# Editing a nanobody against a Bacteriovorax lipoprotein

The surface this nanobody covers is mostly beta strand, with methionine, cysteine and aromatic side chains, bordered by a short helix and loops carrying aspartates. It belongs to a putative lipoprotein from an unclassified Bacteriovorax, and the sequence may be just one domain. All structures and binding changes here come from computer prediction, with no bench measurements behind them.

Target sequence: MKRILKTALLALLFTQTQAATMIVTGACSKKPLFKQSVKIAAMSAGDFSVKVFDQYKIPYDGSTNHMSSIFNSATGLDAMEVLSDTEMRSHGWCFSINGVLADVYPHEVQIKDSDVVHWFYGYAYYNAGEWTGMCAPTFEIAPDQFCE

Starting nanobody: QVQLVESGGGLVQAGGSLRLSCAASGRTFSIEVIGWFRQAPGKEREIVGAISWRGERTYYADSVRGRVTISRDYAQNTVYLQMNSLKPEDTAVYYCAAEPDTRFINLFDPDGYDYWGQGTQVTVSS

Predicted complex (target, then binder):
């Protein structure tokens, strides 16, 4: 019994390295709205995102180049927290690959099986002519504007 | 490409009202926000208010809040700035501007708006 369990565990570890993973994290919680693994040929992160969102019928507005809305998230002025006459947080969808924030368009980066693409709602902070922070996770604030 | 054309400026007495129009044409599907800006002589261009292109969310600067309303005619691709209780300090050139869909929409910074109208003069006499 103990030898069979060790063998089965090792076989499971070796068979799970061959799929790309999509994670989507919204404005209100670090718990993902969506997490699935899909076996792919090499493709862009943008192509992978559209493929997965279409396959799982996830509502989105966007393309292989840009995501304006995932899971019916706010767009335009509705994605802005106005804090004062000079101060705001602008929220939008950011993505990372294997935990590294991407600073290129999704169609400009290639992924393969074993990669993790993580879309997360994030923000940039603006005050009086200065932008600071980019893609800070919105769920760390969980603002009432998005989370009621 | 988006083209914006303002109209409706002019001379008005203090306490009066004026309605500005911003007609959008071209690839208007790419617009996310229409902002109204003004620039008084010797001052920086400043936001007056904004409206989401696809929603009804609005923003108004504190200096004009309660005196202005921004609305949209979806059939005409036109945004309106209704200004009431006008004051001499409202004298400025008024611009409409459009911001496309980007990861982080900007409200306040004019540099975030890709398309601008030519401007319309509003002069409020005492």
């Amino acid at each position: 019994m103990k030898r069979i369990l060790k063998t089965a565990l090792l076989a499971l570890l070796f068979t799970q390295t061959q799929a790309a993973t999509m994670i989507v994290t919204g404005a209100c919680s670090k718990k993902p709205l969506f997490k699935q693994s899909v076996k792919i040929a090499a493709m862009s992160a943008g192509d992978f995102s559209v493929k997965v969102f279409d396959q799982y019928k996830i509502p989105y507005d966007g393309s292989t180049n840009h995501m304006s809305s995932i899971f019916n998230s706010a767009t335009g002025l509705d994605a802005m927290e106005v804090l004062s006459d000079t101060e705001m947080r602008s929220h939008g969808w950011c993505f990372s690959i294997n935990g590294v924030l991407a600073d290129v368009y999704p169609h400009e980066v290639q992924i393969k099986d074993s990669d993790v693409v993580h879309w997360f709602y994030g923000y940039a902070y603006y005050n009086a002519g200065e932008w600071t922070g980019m893609c800070a996770p919105t769920f760390e604030i969980a603002p009432d504007q998005f989370c009621e | 490409q988006v083209q914006l054309v303002e109209s409706g400026g002019g001379l008005v007495q203090a306490g009066g009202s004026l309605r500005l129009s911003c007609a959008a044409s071209g690839r208007t599907f790419s617009i996310e926000v229409i902002g109204w800006f003004r620039q008084a002589p010797g001052k920086e261009r400043e936001i007056v208010g904004a409206i989401s292109w696809r929603g009804e969310r609005t923003y108004y600067a504190d200096s004009v809040r309660g005196r202005v309303t921004i609305s949209r005619d979806y059939a005409q691709n036109t945004v309106y700035l209704q200004m009431n209780s006008l004051k001499p300090e409202d004298t400025a050139v008024y611009y409409c501007a459009a911001e496309p869909d980007t990861r982080f929409i900007n409200l306040f910074d004019p540099d975030g708006y890709d398309y601008w109208g030519q401007g319309t003069q509003v002069t409020v006499s005492s």

Numbering runs sequentially along each chain, without an antibody scheme. The binder's CDR3 lies across the strands, while CDR1 and CDR2 meet the helix at target Leu77. Each candidate is compared with the reference, meaning the best design up to that point.

## R103Q

This CDR3 edit is predicted to be tolerated, with no real gain. Binder Arg103 rests against target Trp93 and Cys135, whereas glutamine hydrogen-bonds to the Trp93 backbone, and neighboring Phe104 picks up target Met134. The positive charge appears dispensable, but the reference keeps arginine.

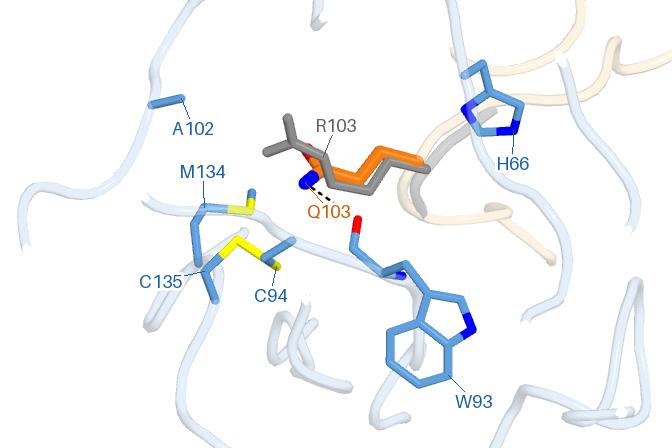
R103Q near target Trp93 and Cys135, with the old side chain gray, the new one orange and target residues blue. Only one of the repeated predictions is pictured each time, with dashes for its possible hydrogen bonds; the description keeps to bonds found in a majority of the models.

## R54S

Predicted affinity decreases. In CDR2, Arg54 forms a salt bridge with target Asp61, while the short, neutral serine finds no lasting partner. Binder Ser52 also loses its hydrogen bond to the target's Leu77 backbone, and binder Asp101 stops pressing against target His66. The arginine may help position the binder, and it stays.

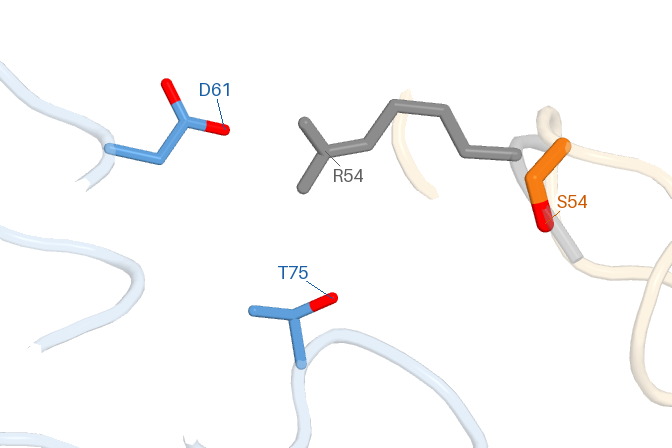
R54S with target Asp61 and Thr75.

## R57S

The same exchange further along CDR2 is computed to be favorable. Arg57 lies against target Leu77 and Asp78, forming a salt bridge with the latter. Serine hydrogen-bonds to Asp78 instead, and binder Phe104 gains contact with target Met134. A short polar group may satisfy the aspartate without the cost of immobilizing a long, flexible chain. This candidate becomes the reference.

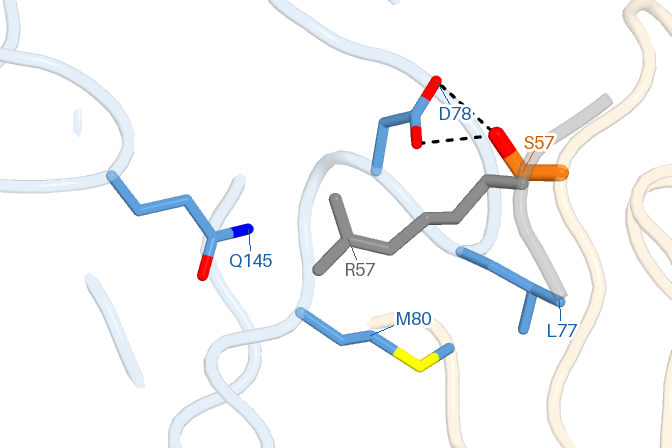
R57S with target Leu77, Asp78 and Met80.

## F108L

Leucine at this CDR3 position is inferior by the score. It touches the same target residues as phenylalanine, Asp85 through Met88 plus Tyr126, and binder Leu107 even adds target Leu77. The contacts do not explain the decline, and the edit is dropped.

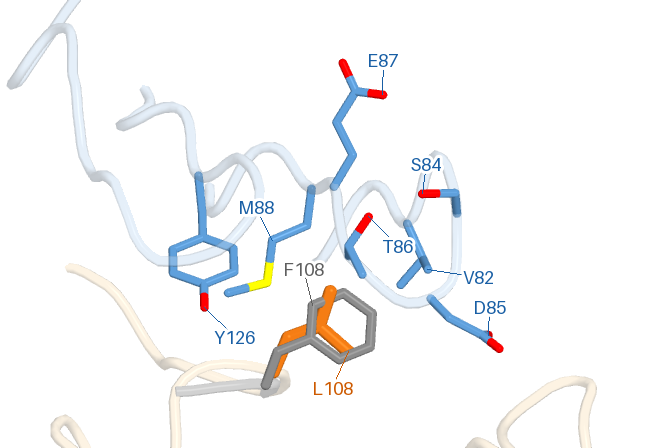
F108L beside target Asp85 through Met88 and Tyr126.

## R103P

Proline is predicted to be severely damaging. Position 103 gives up target Cys135 for His66. Binder Glu32 in CDR1 loses its hold on target Gly76, including a backbone hydrogen bond, and binder Phe108 leaves target Glu87. Proline restricts the backbone and has no amide hydrogen, so it may distort CDR3. The reference is unchanged.

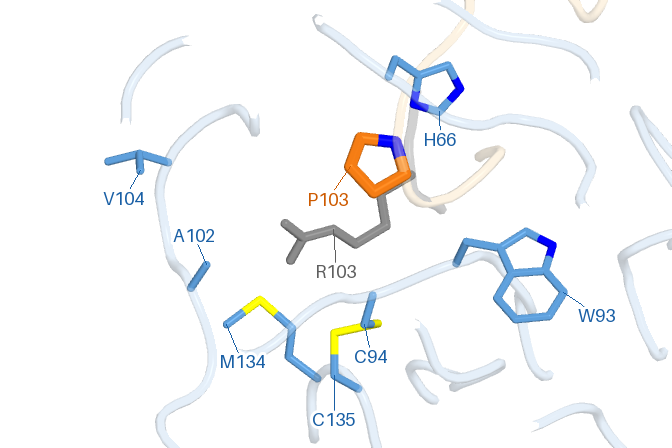
R103P with target His66, Trp93 and Cys135.

## F108S

Predicted affinity decreases sharply, and the complex can no longer be modelled reliably. Phe108 covers target Met88 and Tyr126, and a small hydroxyl side chain is probably a poor partner for those hydrophobic surfaces. The edit is discarded.

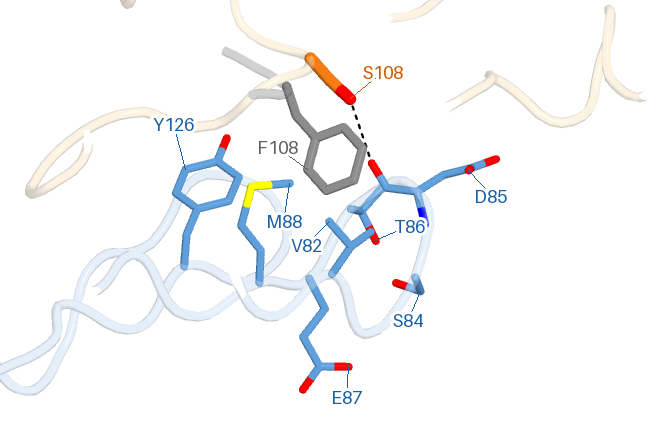
F108S with target Met88, Tyr126 and nearby residues.

## F104W

This candidate is far inferior by the score. Phe104 in CDR3 nestles among target Ser90 through Gly92, Cys94, Gly122 through Ala124, Met134 and Cys135. Tryptophan keeps all of these except Gly92, a small change for so large a penalty. The site may be too snug for a double ring, and phenylalanine remains.

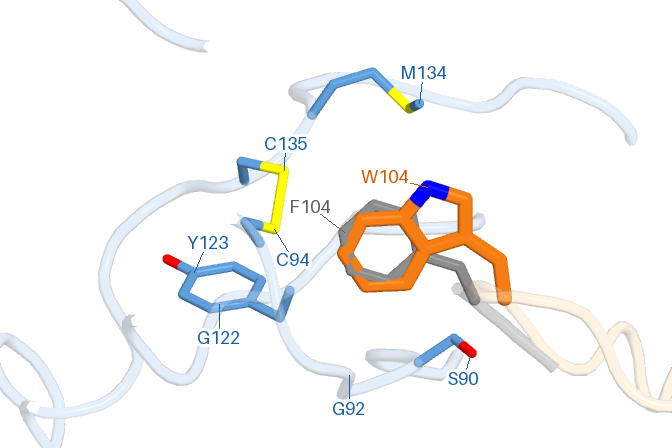
F104W among target Ser90, Gly92, Cys94, Tyr123 and Cys135.

## R103G

Glycine is computed to be unfavorable. Contact with target Cys135 disappears, leaving only a brush with His66. Binder Ile105 gains target Gly76, but Phe104 loses target Ala124. A more flexible backbone with no side chain may support the adjacent ring less well, so the edit is left behind.

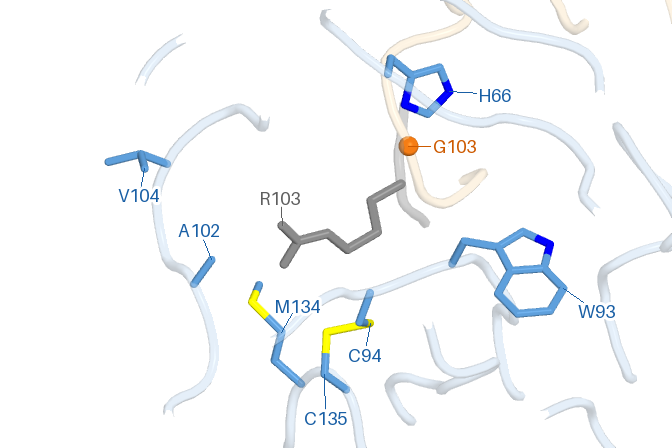
R103G with target His66, Trp93 and Cys135.

## F104T

Threonine is predicted to be highly damaging, and no trustworthy arrangement of the complex emerges. It probably cannot fill the space that Phe104 occupies between the target's strands. With tryptophan also faring badly, the site appears selective for size and shape. Phe104 is retained.

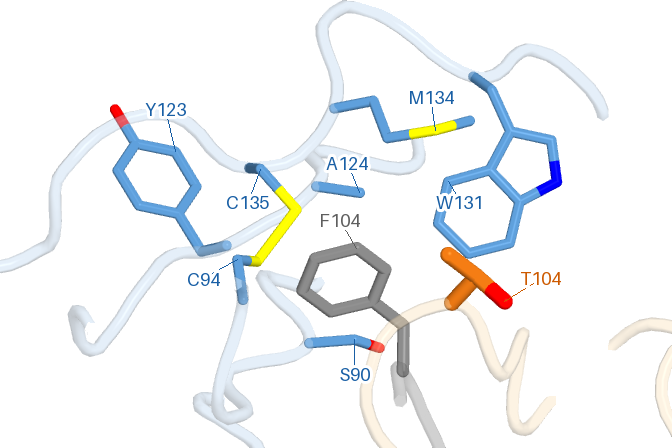
F104T with target Ser90, Cys94, Tyr123, Ala124 and Cys135.

## T102V

Predicted affinity is essentially unchanged. Threonine and valine are similar in shape, and at this CDR3 position both merely graze target His66. The hydroxyl seems to contribute little, and the reference stands.

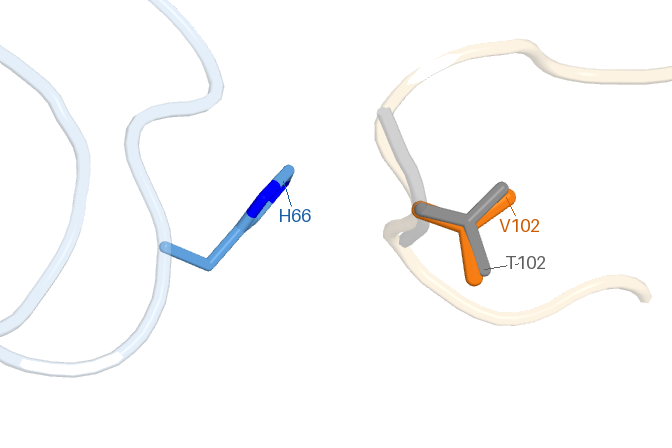
T102V beside target His66.

## I105Y

Tyrosine is predicted to be tolerated, without an advantage. It preserves this CDR3 residue's contact with target Met80 and its backbone hydrogen bond to target Ser90, and adds Gly76. Binder Val33 and Arg103 gain target Gly76 and Gly92, respectively. However, binder Glu32 loses Gly76 and ends up near the like-charged target Asp61. These changes may cancel, and isoleucine stays.

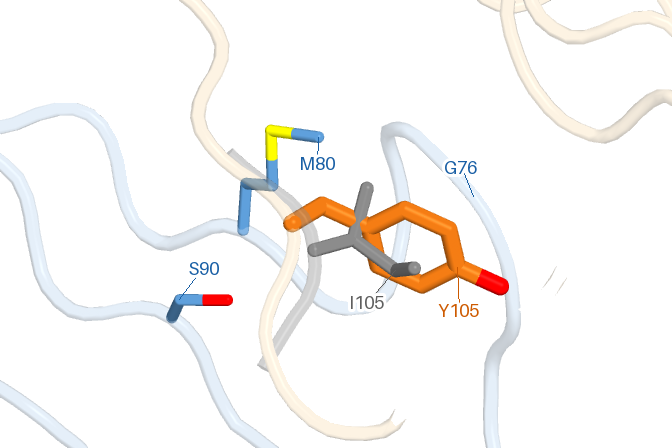
I105Y with target Gly76, Met80 and Ser90.

## F108V

Valine is predicted to be advantageous. It keeps target Met88 and Tyr126 while releasing Asp85 through Glu87. Binder Tyr59 now hydrogen-bonds to target Asp85 and touches Met88, and framework Asp62 gains a backbone hydrogen bond with Asp85, although binder Asp109 loses target Tyr126.

A compact hydrophobic group may let the target's Asp85 loop settle against the binder. That would fit the other variants, since leucine still occupies the loop and serine offers little hydrophobic surface. The reference now carries R57S and F108V.

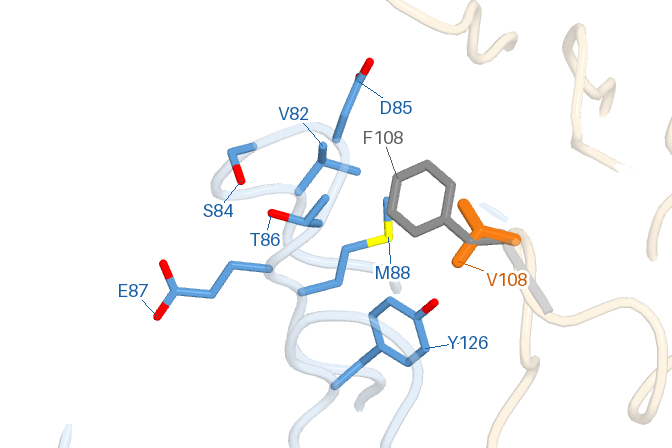
F108V with target Asp85, Met88 and Tyr126.

## R103P alongside Val108

On the updated reference, proline is again computed to be unfavorable, though less severely. Arginine's contacts with target Trp93 and Cys135 give way to glancing ones with His66 and His91 through Trp93. As with glycine, binder Phe104 loses target Ala124, suggesting that position 103 helps seat its neighbor. Arginine is kept.

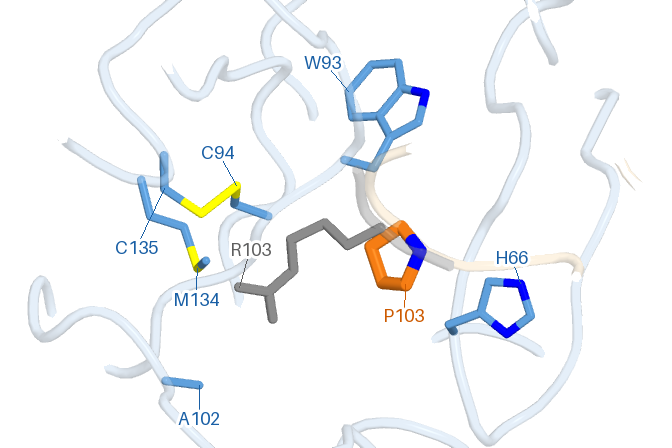
R103P with target His66, Trp93, Cys94 and Cys135.

## N106M

Predicted affinity increases. Both asparagine and methionine at this CDR3 position lie against target Trp131, so no new partner accounts for the gain. A nonpolar chain plausibly suits the indole ring better than an amide that must shed water. N106M joins the reference.

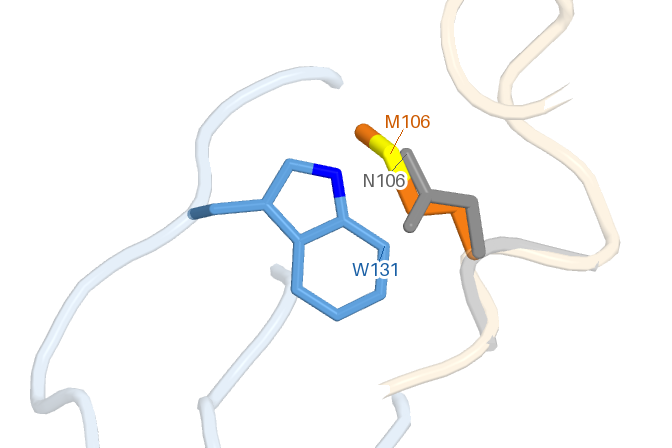
N106M against target Trp131.

## L107Y

This CDR3 edit is computed to be strongly unfavorable. Tyrosine retains leucine's partners, target Leu77 and Met80, and reaches Gly76, hydrogen-bonding to its backbone. Binder Glu32 trades Gly76 for a hydrogen bond to target Ser68. Binder Val33 and Ala50 gain target Gly76 and Leu77, respectively, while Tyr59 loses target Val82. Despite the added contacts, the larger ring may push the surrounding interface out of place. Leucine remains.

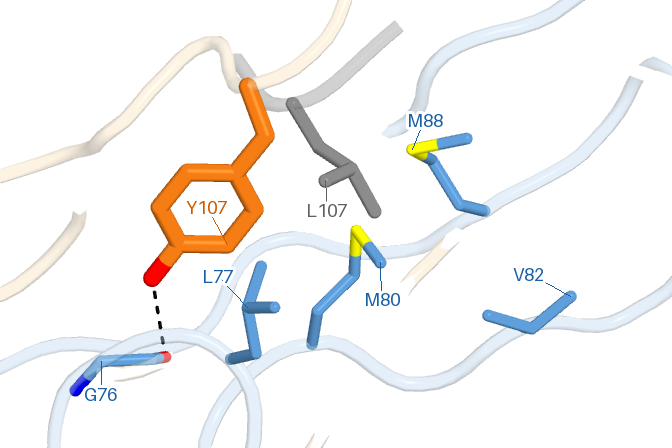
L107Y with target Gly76, Leu77, Met80 and Val82.

## M106L

Leucine is about level with methionine by the score. It also rests on target Trp131, which suggests that hydrophobic character matters more here than the sulfur atom. The reference keeps methionine.

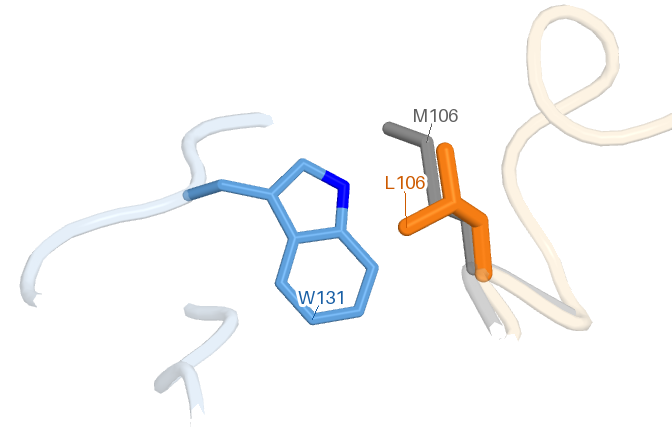
M106L against target Trp131.

## The resulting design

The best design overall combines R57S, F108V and N106M. It is far superior to the starting nanobody by the score, and its interface is modelled with confidence.

Final nanobody: QVQLVESGGGLVQAGGSLRLSCAASGRTFSIEVIGWFRQAPGKEREIVGAISWRGESTYYADSVRGRVTISRDYAQNTVYLQMNSLKPEDTAVYYCAAEPDTRFIMLVDPDGYDYWGQGTQVTVSS

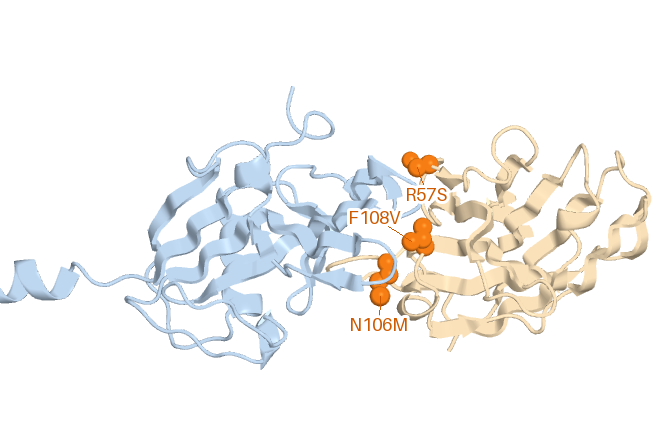
The final complex, with the target pale blue, the binder pale orange and side chains that differ from the start as orange spheres.

## What this target wants from a binder

The predictions favor a hydrophobic CDR3 with carefully sized side chains. Phenylalanine at 104 appears to be the anchor, among target Gly92, Cys94, Tyr123 and Cys135. Position 105 accepts isoleucine or tyrosine against target Met80, while 106 suits methionine or leucine on target Trp131. Leucine is preferred at 107, against target Leu77 and Met80, and valine at 108, against target Met88 and Tyr126.

Around that core, the predictions favor serine at 57 facing target Asp78, and arginine or glutamine at 103 beside target Trp93. Arginine is preferred over serine at 54, although its salt bridge is not evident in the final model. Hydrogen bonds from binder Glu32, Tyr59, Asp101 and Asp109 complete the modelled interface, but those positions are not varied here.

The predictions argue against proline or glycine at 103, tryptophan or threonine at 104, tyrosine at 107, and serine or leucine at 108. On this surface, a close fit appears to matter more than extra bulk or additional contacts.